Edits to an antibody Fv modelled against a bacterial DUF3791 domain-containing protein

The target is a bacterial DUF3791 domain-containing protein, with the sequence: MTNEMKFFLFLIERYAAAKDRLTGDVLREWDERGVTQRIFNNYETYHQERLENAFEDIDSLLTTGRHAW

The starting Fv, numbered sequentially along its heavy (H:) and light (L:) chains, with target residues left unprefixed below, is: VH: QVQLVQSGAEVKKPGASVKVSCKASGFTITDYHLHWVRQAPGQRLEWMGWIDVEYDFAIYDAKFQGRVTITRDTSASTAYMELSSLRSEDTAVYYCARFELSDPDSDVWGQGTLVTVSS VL: DIVMTQSPDSLAVSLGERATINCKSSQSLLNSNYQKNMLAWYQQKPGQPPKLLIYWASTRASGVPDRFSGSGSGTDFTLTISSLQAEDVAVYYCKQNLSDYTFGGGTKVEIK

Predicted structure:
Amino acid sequence: MTNEMKFFLFLIERYAAAKDRLTGDVLREWDERGVTQRIFNNYETYHQERLENAFEDIDSLLTTGRHAW
Amino acid sequence: QVQLVQSGAEVKKPGASVKVSCKASGFTITDYHLHWVRQAPGQRLEWMGWIDVEYDFAIYDAKFQGRVTITRDTSASTAYMELSSLRSEDTAVYYCARFELSDPDSDVWGQGTLVTVSS
Amino acid sequence: DIVMTQSPDSLAVSLGERATINCKSSQSLLNSNYQKNMLAWYQQKPGQPPKLLIYWASTRASGVPDRFSGSGSGTDFTLTISSLQAEDVAVYYCKQNLSDYTFGGGTKVEIK
């Protein structure tokens, strides 16, 4: 398993936990909103950030279509 | 004051393992990632991996996958790096470091730990 | 993997003269979220950990003398010491942190 995939699984699990949601439901939402690949491709930034900062950026992508920072 | 203090020098035989500790003071380690970087004599610095201290989640450079394990004990404010199956080319100074992507000026390095691997 | 190449390997410069160190990356270091080139310069003296001099290619770290400056973008970066002092004798490393962390091979700076 690549570091990118390992981190993506960690990220979505922690994001789902922070939102009190099931990971499968979060993934479905990300797919429906067309952001899953963008989040995965932003590995280089997200894995170097505190998770809370990555969550803020993901929420911005979902609500505005733009990065929070 | 913010600092990282590492355990003392080690001498090991090929095939052994070494575990280096890195104790933090002056900051809360669960707020940061802690990194491990090594430097063989006369060589460039090599990044080995980091740990998200809060979640006990680590990422390793491909060169060290399968031989390195980075862990922590939050109650002791300490991170650890264990390198197994040691070879003579693993002789190096091993550093722990705190890097912050959004505030790089807050860079903190431990003093380094010399690990010598010889027959 | 991003390859970092420094030049020269060593450099001898007279006191008070300009020292120029180059670093080249195998791909652009621009981070689109930060809008910054993820390139840092470190100074390392014998028996000591590296000390941060420059981050984001051109921003001087706190407490670093004005004679140290960084420039460049994308793949080509330069560290300049405008007036070399005796205490500047060290090995200098560039580092990228766009994709994990990779250091250059180092440049040893000596007094001529």
């Amino acid at each position: 398993m690549t570091n990118e995939m390992k981190f993506f699984l960690f990220l979505i699990e922690r994001y789902a936990a922070a939102k009190d949601r099931l990971t499968g439901d979060v993934l479905r939402e990300w797919d429906e909103r067309g952001v899953t690949q963008r989040i995965f491709n932003n590995y280089e930034t997200y894995h170097q950030e505190r998770l809370e900062n990555a969550f803020e950026d993901i929420d911005s992508l979902l609500t505005t279509g733009r990065h929070a920072w | 004051q913010v600092q990282l203090v590492q355990s003392g020098a080690e001498v090991k035989k090929p095939g052994a393992s070494v575990k280096v500790s890195c104790k933090a003071s002056g900051f809360t380690i669960t707020d940061y990632h802690l990194h491990w970087v090594r430097q063989a004599p006369g060589q460039r610095l090599e990044w080995m991996g980091w740990i998200d201290v809060e979640y006990d989640f680590a990422i390793y450079d491909a060169k060290f996958q399968g031989r390195v394990t980075i862990t922590r004990d939050t109650s002791a404010s300490t991170a650890y790096m264990e390198l197994s199956s040691l070879r003579s080319e693993d002789t190096a100074v091993y550093y722990c470091a705190r890097f912050e992507l959004s505030d790089p000026d807050s860079d903190v390095w431990g003093q380094g730990t010399l690990v010598t691997v010889s027959s | 993997d991003i390859v970092m190449t420094q030049s020269p390997d060593s450099l001898a410069v007279s006191l008070g003269e300009r020292a120029t160190i180059n670093c080249k990356s195998s791909q652009s270091l621009l981070n689109s979220n930060y809008q910054k080139n993820m390139l840092a310069w470190y100074q390392q003296k014998p028996g000591q950990p590296p000390k941060l001099l420059i981050y984001w290619a051109s921003t001087r770290a706190s407490g670093v003398p004005d004679r140290f400056s960084g420039s460049g973008s994308g793949t080509d970066f330069t560290l300049t010491i405008s007036s070399l002092q005796a205490e500047d004798v060290a090995v200098y490393y560039c580092k990228q942190n766009l994709s994990d962390y990779t250091f250059g091979g180092g440049t040893k700076v000596e007094i001529k």

All complexes are computer models, and the binding outcomes drawn from them are predicted rather than measured.

The first variant is H:Y55→W/L:D100→P. H:Y55, in CDR-H2, rests against F10, R14 and L51, while L:D100, in CDR-L3, hydrogen-bonds to H47 and, through its backbone, to the like-charged E44. Predicted binding is essentially unchanged, and the starting design is retained. Tryptophan keeps the tyrosine's contacts, proline only grazes H47, and H:D31 gains a salt bridge to R50. Gains and losses may cancel.

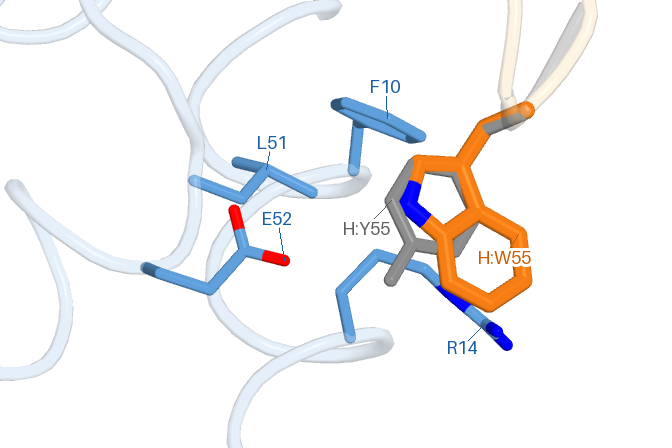
H:Y55→W near F10, R14, L51 and E52, with the old side chain in gray, the new one in orange and target residues in blue. In every panel, a dashed line is a polar contact in that particular model; some don't hold up in repeat predictions, and the text doesn't count them.

H:Y55→F/H:L101→K/L:Y34→F alters the same tyrosine, a CDR-H3 leucine lying against Q48 and E49, and a CDR-L1 tyrosine that hydrogen-bonds to E49 and contacts W69. This variant underperforms the starting design in silico. H:F55 preserves its contacts, but H:K101 meets only Q48, and L:F34 loses both W69 and the bond to E49. The weakened hold on E49 is a plausible cause.

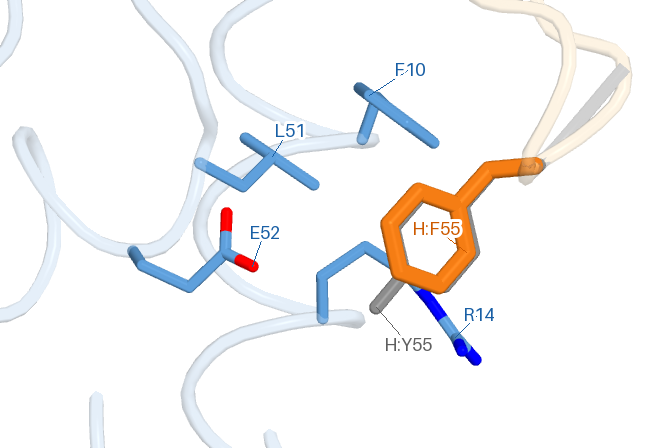
H:Y55→F beside target F10, R14, L51 and E52.

In H:Y55→I/L:Y101→W, the ring against F10, R14 and L51 is replaced along with a CDR-L3 tyrosine that contacts and hydrogen-bonds to Q48. Predicted binding is reduced. The complex cannot be modelled reliably, so the new contacts are unknown and either edit could be responsible.

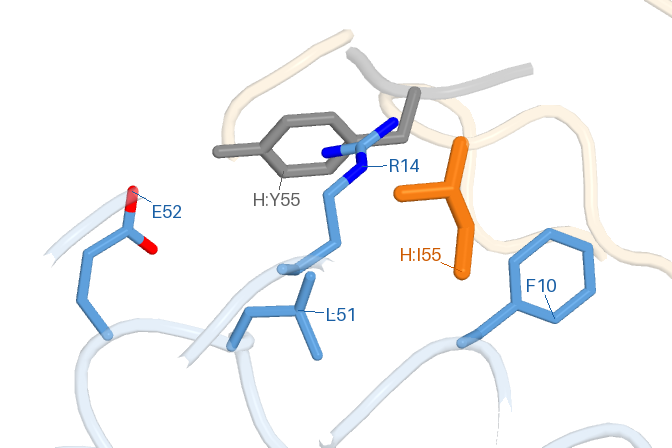
H:Y55→I with target F10, R14, L51 and E52.

H:D52→N removes the charge from a CDR-H2 residue at the fringe of F10 and L51. Predicted binding stays about level, and the edit is not kept. Asparagine is just as peripheral, and H:L101 adds a contact with T45. The charge appears to matter little in this background.

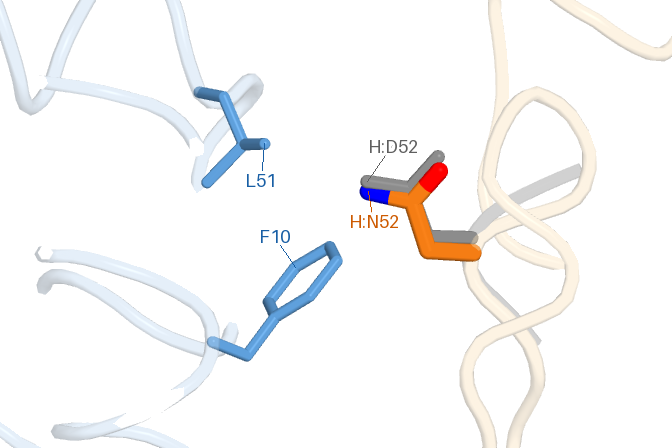
H:D52→N near target F10 and L51.

H:Y55→L/L:S99→D pairs another replacement of the ring beside F10, R14 and L51 with an edit to a CDR-L3 serine that touches and hydrogen-bonds to E44. The variant underperforms the starting design by a wide margin in silico. No dependable binding geometry emerges. Loss of the aromatic face and a new carboxylate near E44 are both possible causes.

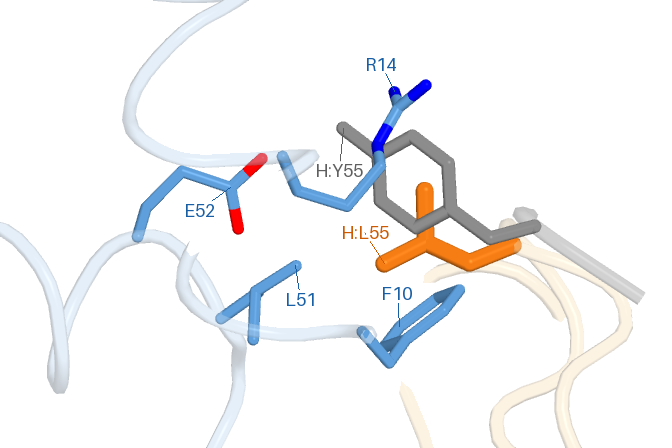
H:Y55→L alongside target F10, R14, L51 and E52.

L:N97→D changes a CDR-L3 residue whose backbone hydrogen-bonds to Q48. There is no appreciable change in predicted binding, and asparagine stays. The bond persists, as is reasonable for an interaction that does not use the side chain.

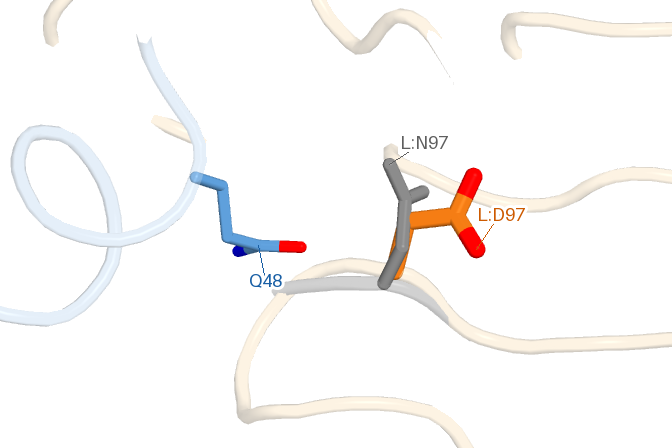
L:N97→D next to target Q48.

H:A58→D edits a CDR-H2 alanine in marginal contact with K6. Predicted binding is again about the same, leaving the starting design in place. The aspartate bonds to K6 through its backbone, and H:L101 reaches T45. No salt bridge forms, which may explain why the complementary charge brings no benefit.

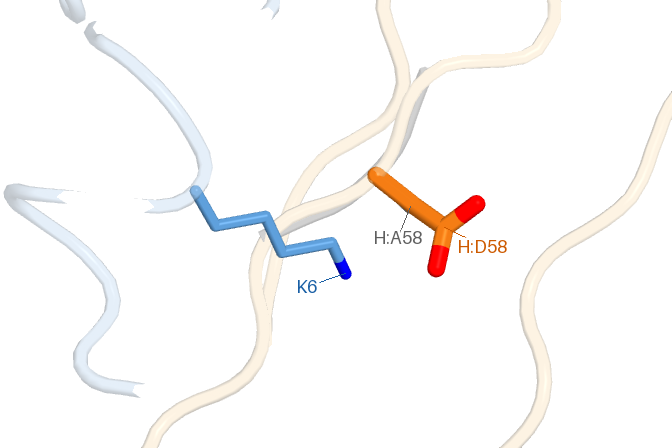
H:A58→D next to target K6.

H:E54→K reverses the charge of a CDR-H2 glutamate close to E52. Predicted binding is improved, and this becomes the best design so far. Lysine forms a salt bridge with E52, and the neighbouring H:Y55 gains a hydrogen bond to the same residue. Turning a repulsion into an attraction is the likely reason.

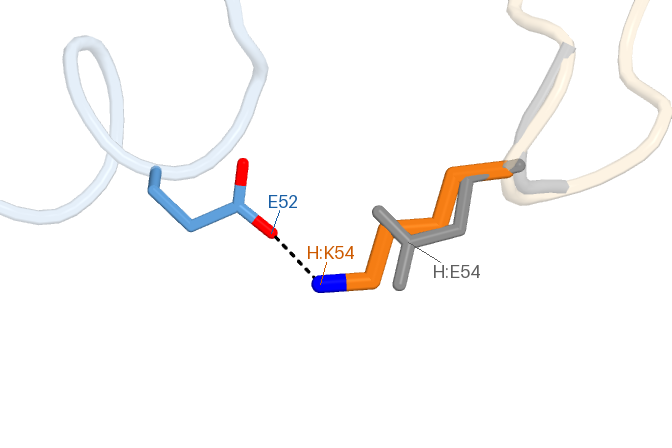
H:E54→K facing target E52.

On that background, L:L98→F replaces a CDR-L3 leucine lying against E44. The variant outperforms its parent in silico and is carried forward. Phenylalanine also lies against E44 and finds no new partner, so the contacts do not explain the gain.

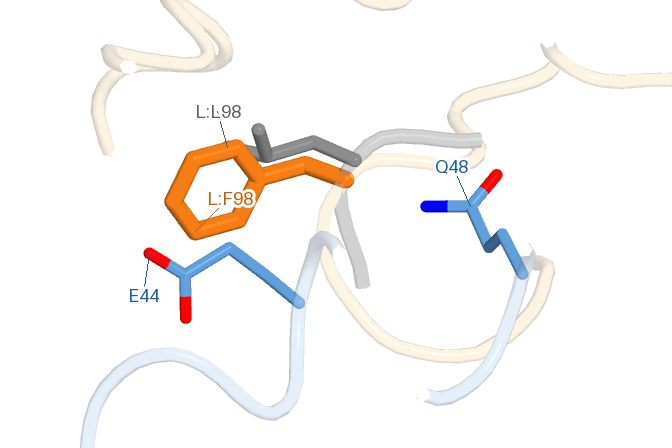
L:L98→F with target E44 and Q48.

H:L101→I/L:F98→L changes the leucine against Q48 and E49 and restores the original residue beside E44. Predicted binding is improved, making this the best design so far. Both positions keep their partners. H:I59 gains K6 and L:D100 bonds to N3, while L:N33 loses contact with W69 and L:Y34 loses its close packing with E49. The design differs from the H:E54→K variant only by H:I101, so the advance over that variant belongs to isoleucine, whose branching may subtly reseat the loops.

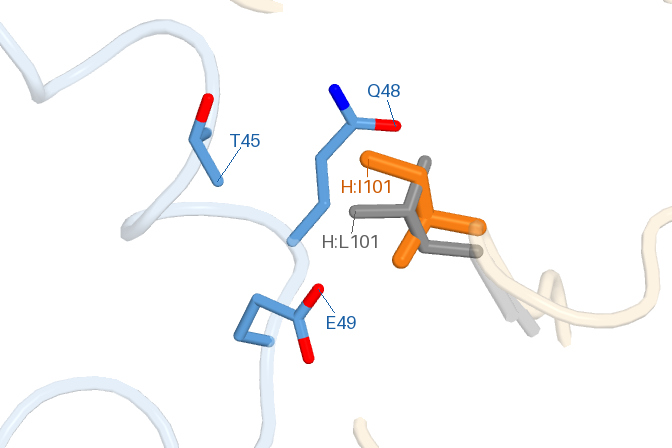
H:L101→I among target T45, Q48 and E49.

L:D100→I/L:Y101→N edits adjacent CDR-L3 residues. The aspartate now hydrogen-bonds to N3 and Y43 and, by its backbone, to H47, and the tyrosine leans on Q48. The pair underperforms the best design so far in silico. Isoleucine makes backbone bonds to H47 and Q48 but gives up N3 and Y43. Asparagine scarcely reaches Q48, and L:N97 loses its hold there too. Either loss could account for the decline.

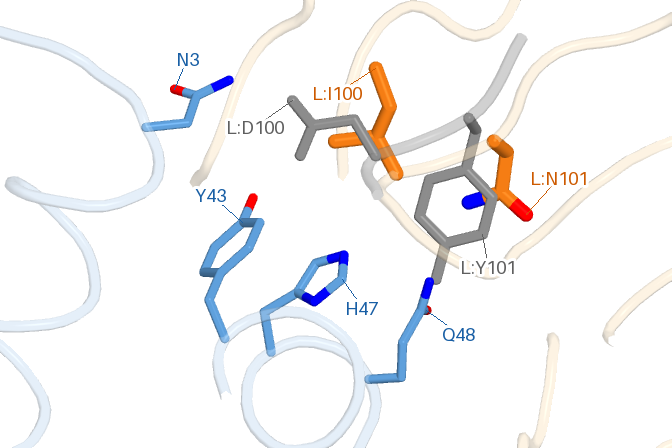
L:D100→I/L:Y101→N with target N3, Y43, H47 and Q48.

H:D52→N is tried in the current background, where the aspartate still only skirts F10 and L51. Predicted binding is sharply reduced. The asparagine remains peripheral, but H:W50 leaves F7, H:Y55 loses its bond to E52, H:H33 switches from the backbone of H47 to that of E49, and L:N33 picks up H67. Since the same edit was neutral earlier, its effect seems indirect and dependent on the surrounding sequence.

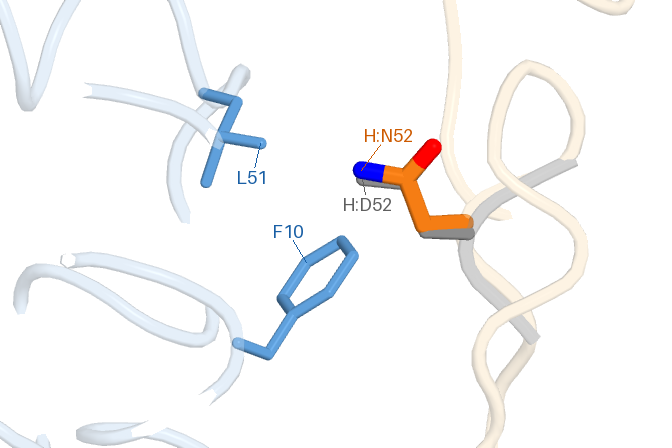
H:D52→N in the updated design, near target F10 and L51.

H:D52→I/L:Y34→V/L:S99→E replaces that aspartate, the tyrosine bonded to E49, and a serine now in slight contact with E4, Y43 and H47. In silico, the variant greatly underperforms the best design so far. H:I52 settles against F10, but L:V34 loses E49 and only brushes W69, and L:E99 lies near the like-charged E4. The lost bond and the repulsion may both contribute.

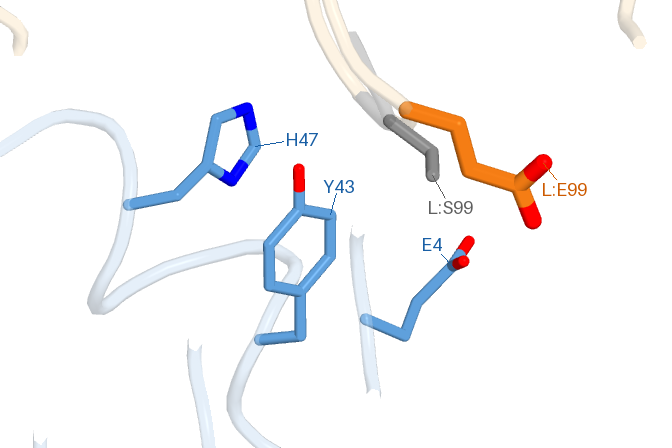
L:S99→E with target E4, Y43 and H47.

H:D52→N/L:M38→L/L:S99→R combines edits to the same aspartate and serine with one to a CDR-L1 methionine at the edge of Q48. Predicted binding is improved, and all three edits enter the best design so far. L:R99 forms salt bridges with E4 and E44, while H:N52 and L:L38 stay marginal. The backbones of L:N97 and L:L98 take over the bonding to H47 from L:D100, and L:Y101 shifts from Q48 to H47. Arginine between acidic residues is the most plausible source of the gain, especially as H:D52→N alone was unfavorable in this parent, but no variant isolates it.

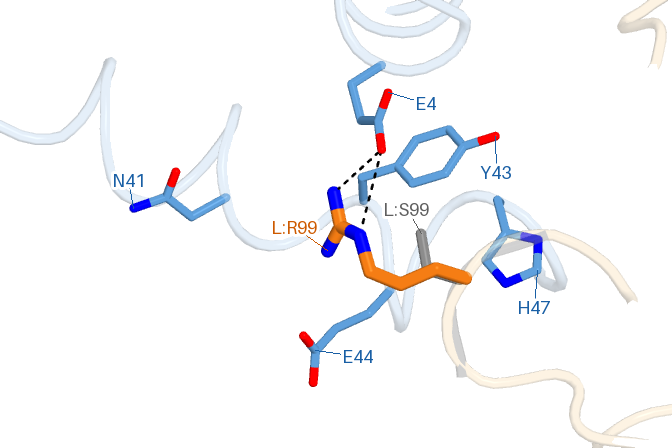
L:S99→R among target E4, N41, Y43, E44 and H47.

H:F57→H edits a CDR-H2 phenylalanine that lies across K6, F7 and F10. A large reduction in predicted binding follows, and phenylalanine is retained. Histidine keeps only F10, and H:I59 moves from K6 to F7. The smaller, more polar ring probably covers this largely nonpolar patch poorly.

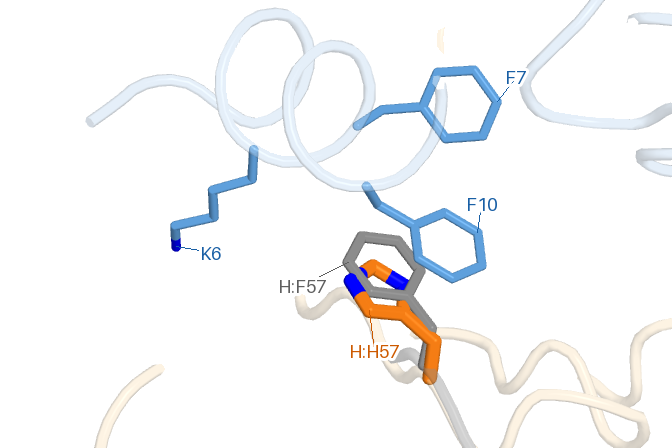
H:F57→H against target K6, F7 and F10.

H:F57→V puts a small aliphatic residue in place of the same ring over K6, F7 and F10. It underperforms the best design so far severely in silico. Valine likewise contacts only F10, and new contacts from H:N52 to F10 and H:I59 to F7 do not compensate. Together with the histidine result, this suggests that the site needs size as well as hydrophobicity.

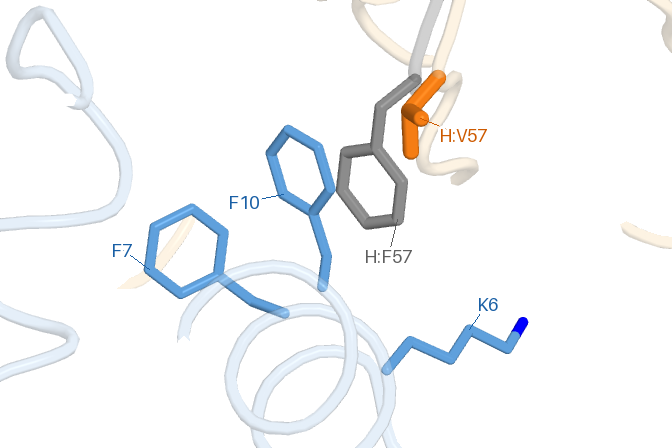
H:F57→V against target K6, F7 and F10.

H:Y55→I, alone this time, replaces a tyrosine that contacts F10, R14, L51 and E52 and hydrogen-bonds to E52. Predicted binding is greatly reduced, and the edit is discarded. The model gives no trustworthy placement of the Fv. Every aliphatic replacement here has come with that uncertainty, whereas tryptophan and phenylalanine kept the tyrosine's contacts, so a broad aromatic face is probably what the site needs.

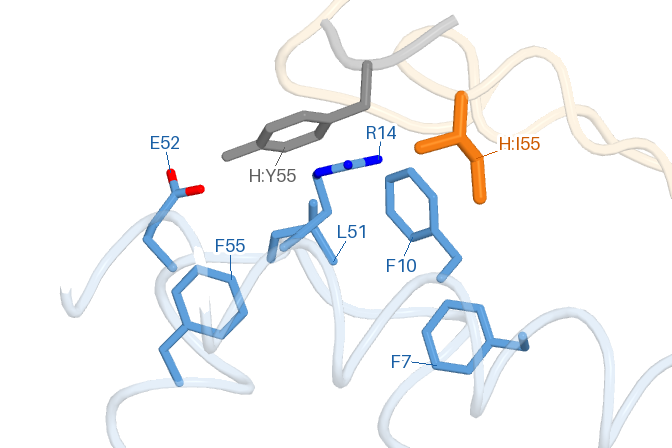
H:Y55→I with target F7, F10, R14, L51, E52 and F55.

The best design overall carries H:D52→N/H:E54→K/H:L101→I/L:M38→L/L:S99→R. It far outperforms the starting design in silico, and its interface is modelled with confidence.

Its sequence is: VH: QVQLVQSGAEVKKPGASVKVSCKASGFTITDYHLHWVRQAPGQRLEWMGWINVKYDFAIYDAKFQGRVTITRDTSASTAYMELSSLRSEDTAVYYCARFEISDPDSDVWGQGTLVTVSS VL: DIVMTQSPDSLAVSLGERATINCKSSQSLLNSNYQKNLLAWYQQKPGQPPKLLIYWASTRASGVPDRFSGSGSGTDFTLTISSLQAEDVAVYYCKQNLRDYTFGGGTKVEIK

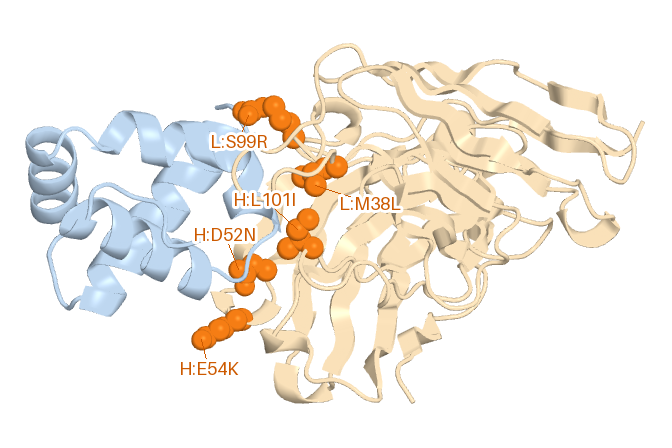
The final complex, with the target in pale blue, the binder in pale orange and side chains that differ from the start as orange spheres.

The predictions favor a binder that covers the target's helical surface around K6, F7, F10, R14 and L51 with large aromatic side chains. Phenylalanine at H:57 and tyrosine at H:55 have the clearest support, with H:W50 alongside on F7. They also favor positive charge opposite the acidic residues: lysine at H:54 for E52 and, on evidence from a combined variant, arginine at L:99 for E4 and E44.

Across Y43 to E49, the models prefer isoleucine at H:101 against Q48 and a set of hydrogen bonds, including L:Y34 to E49, L:D100 to N3 and Y43, and the CDR-L3 backbone to H47 and Q48. Tyrosine at L:101 also appears worth keeping, although it, L:Y34 and L:D100 were changed only alongside other residues. The predictions argue against aliphatic residues at H:55, small or polar ones at H:57, and acidic ones at H:54 or, less certainly, L:99. Peripheral edits such as H:D52→N need checking in each new background, since their predicted effect can change as the rest of the binder does.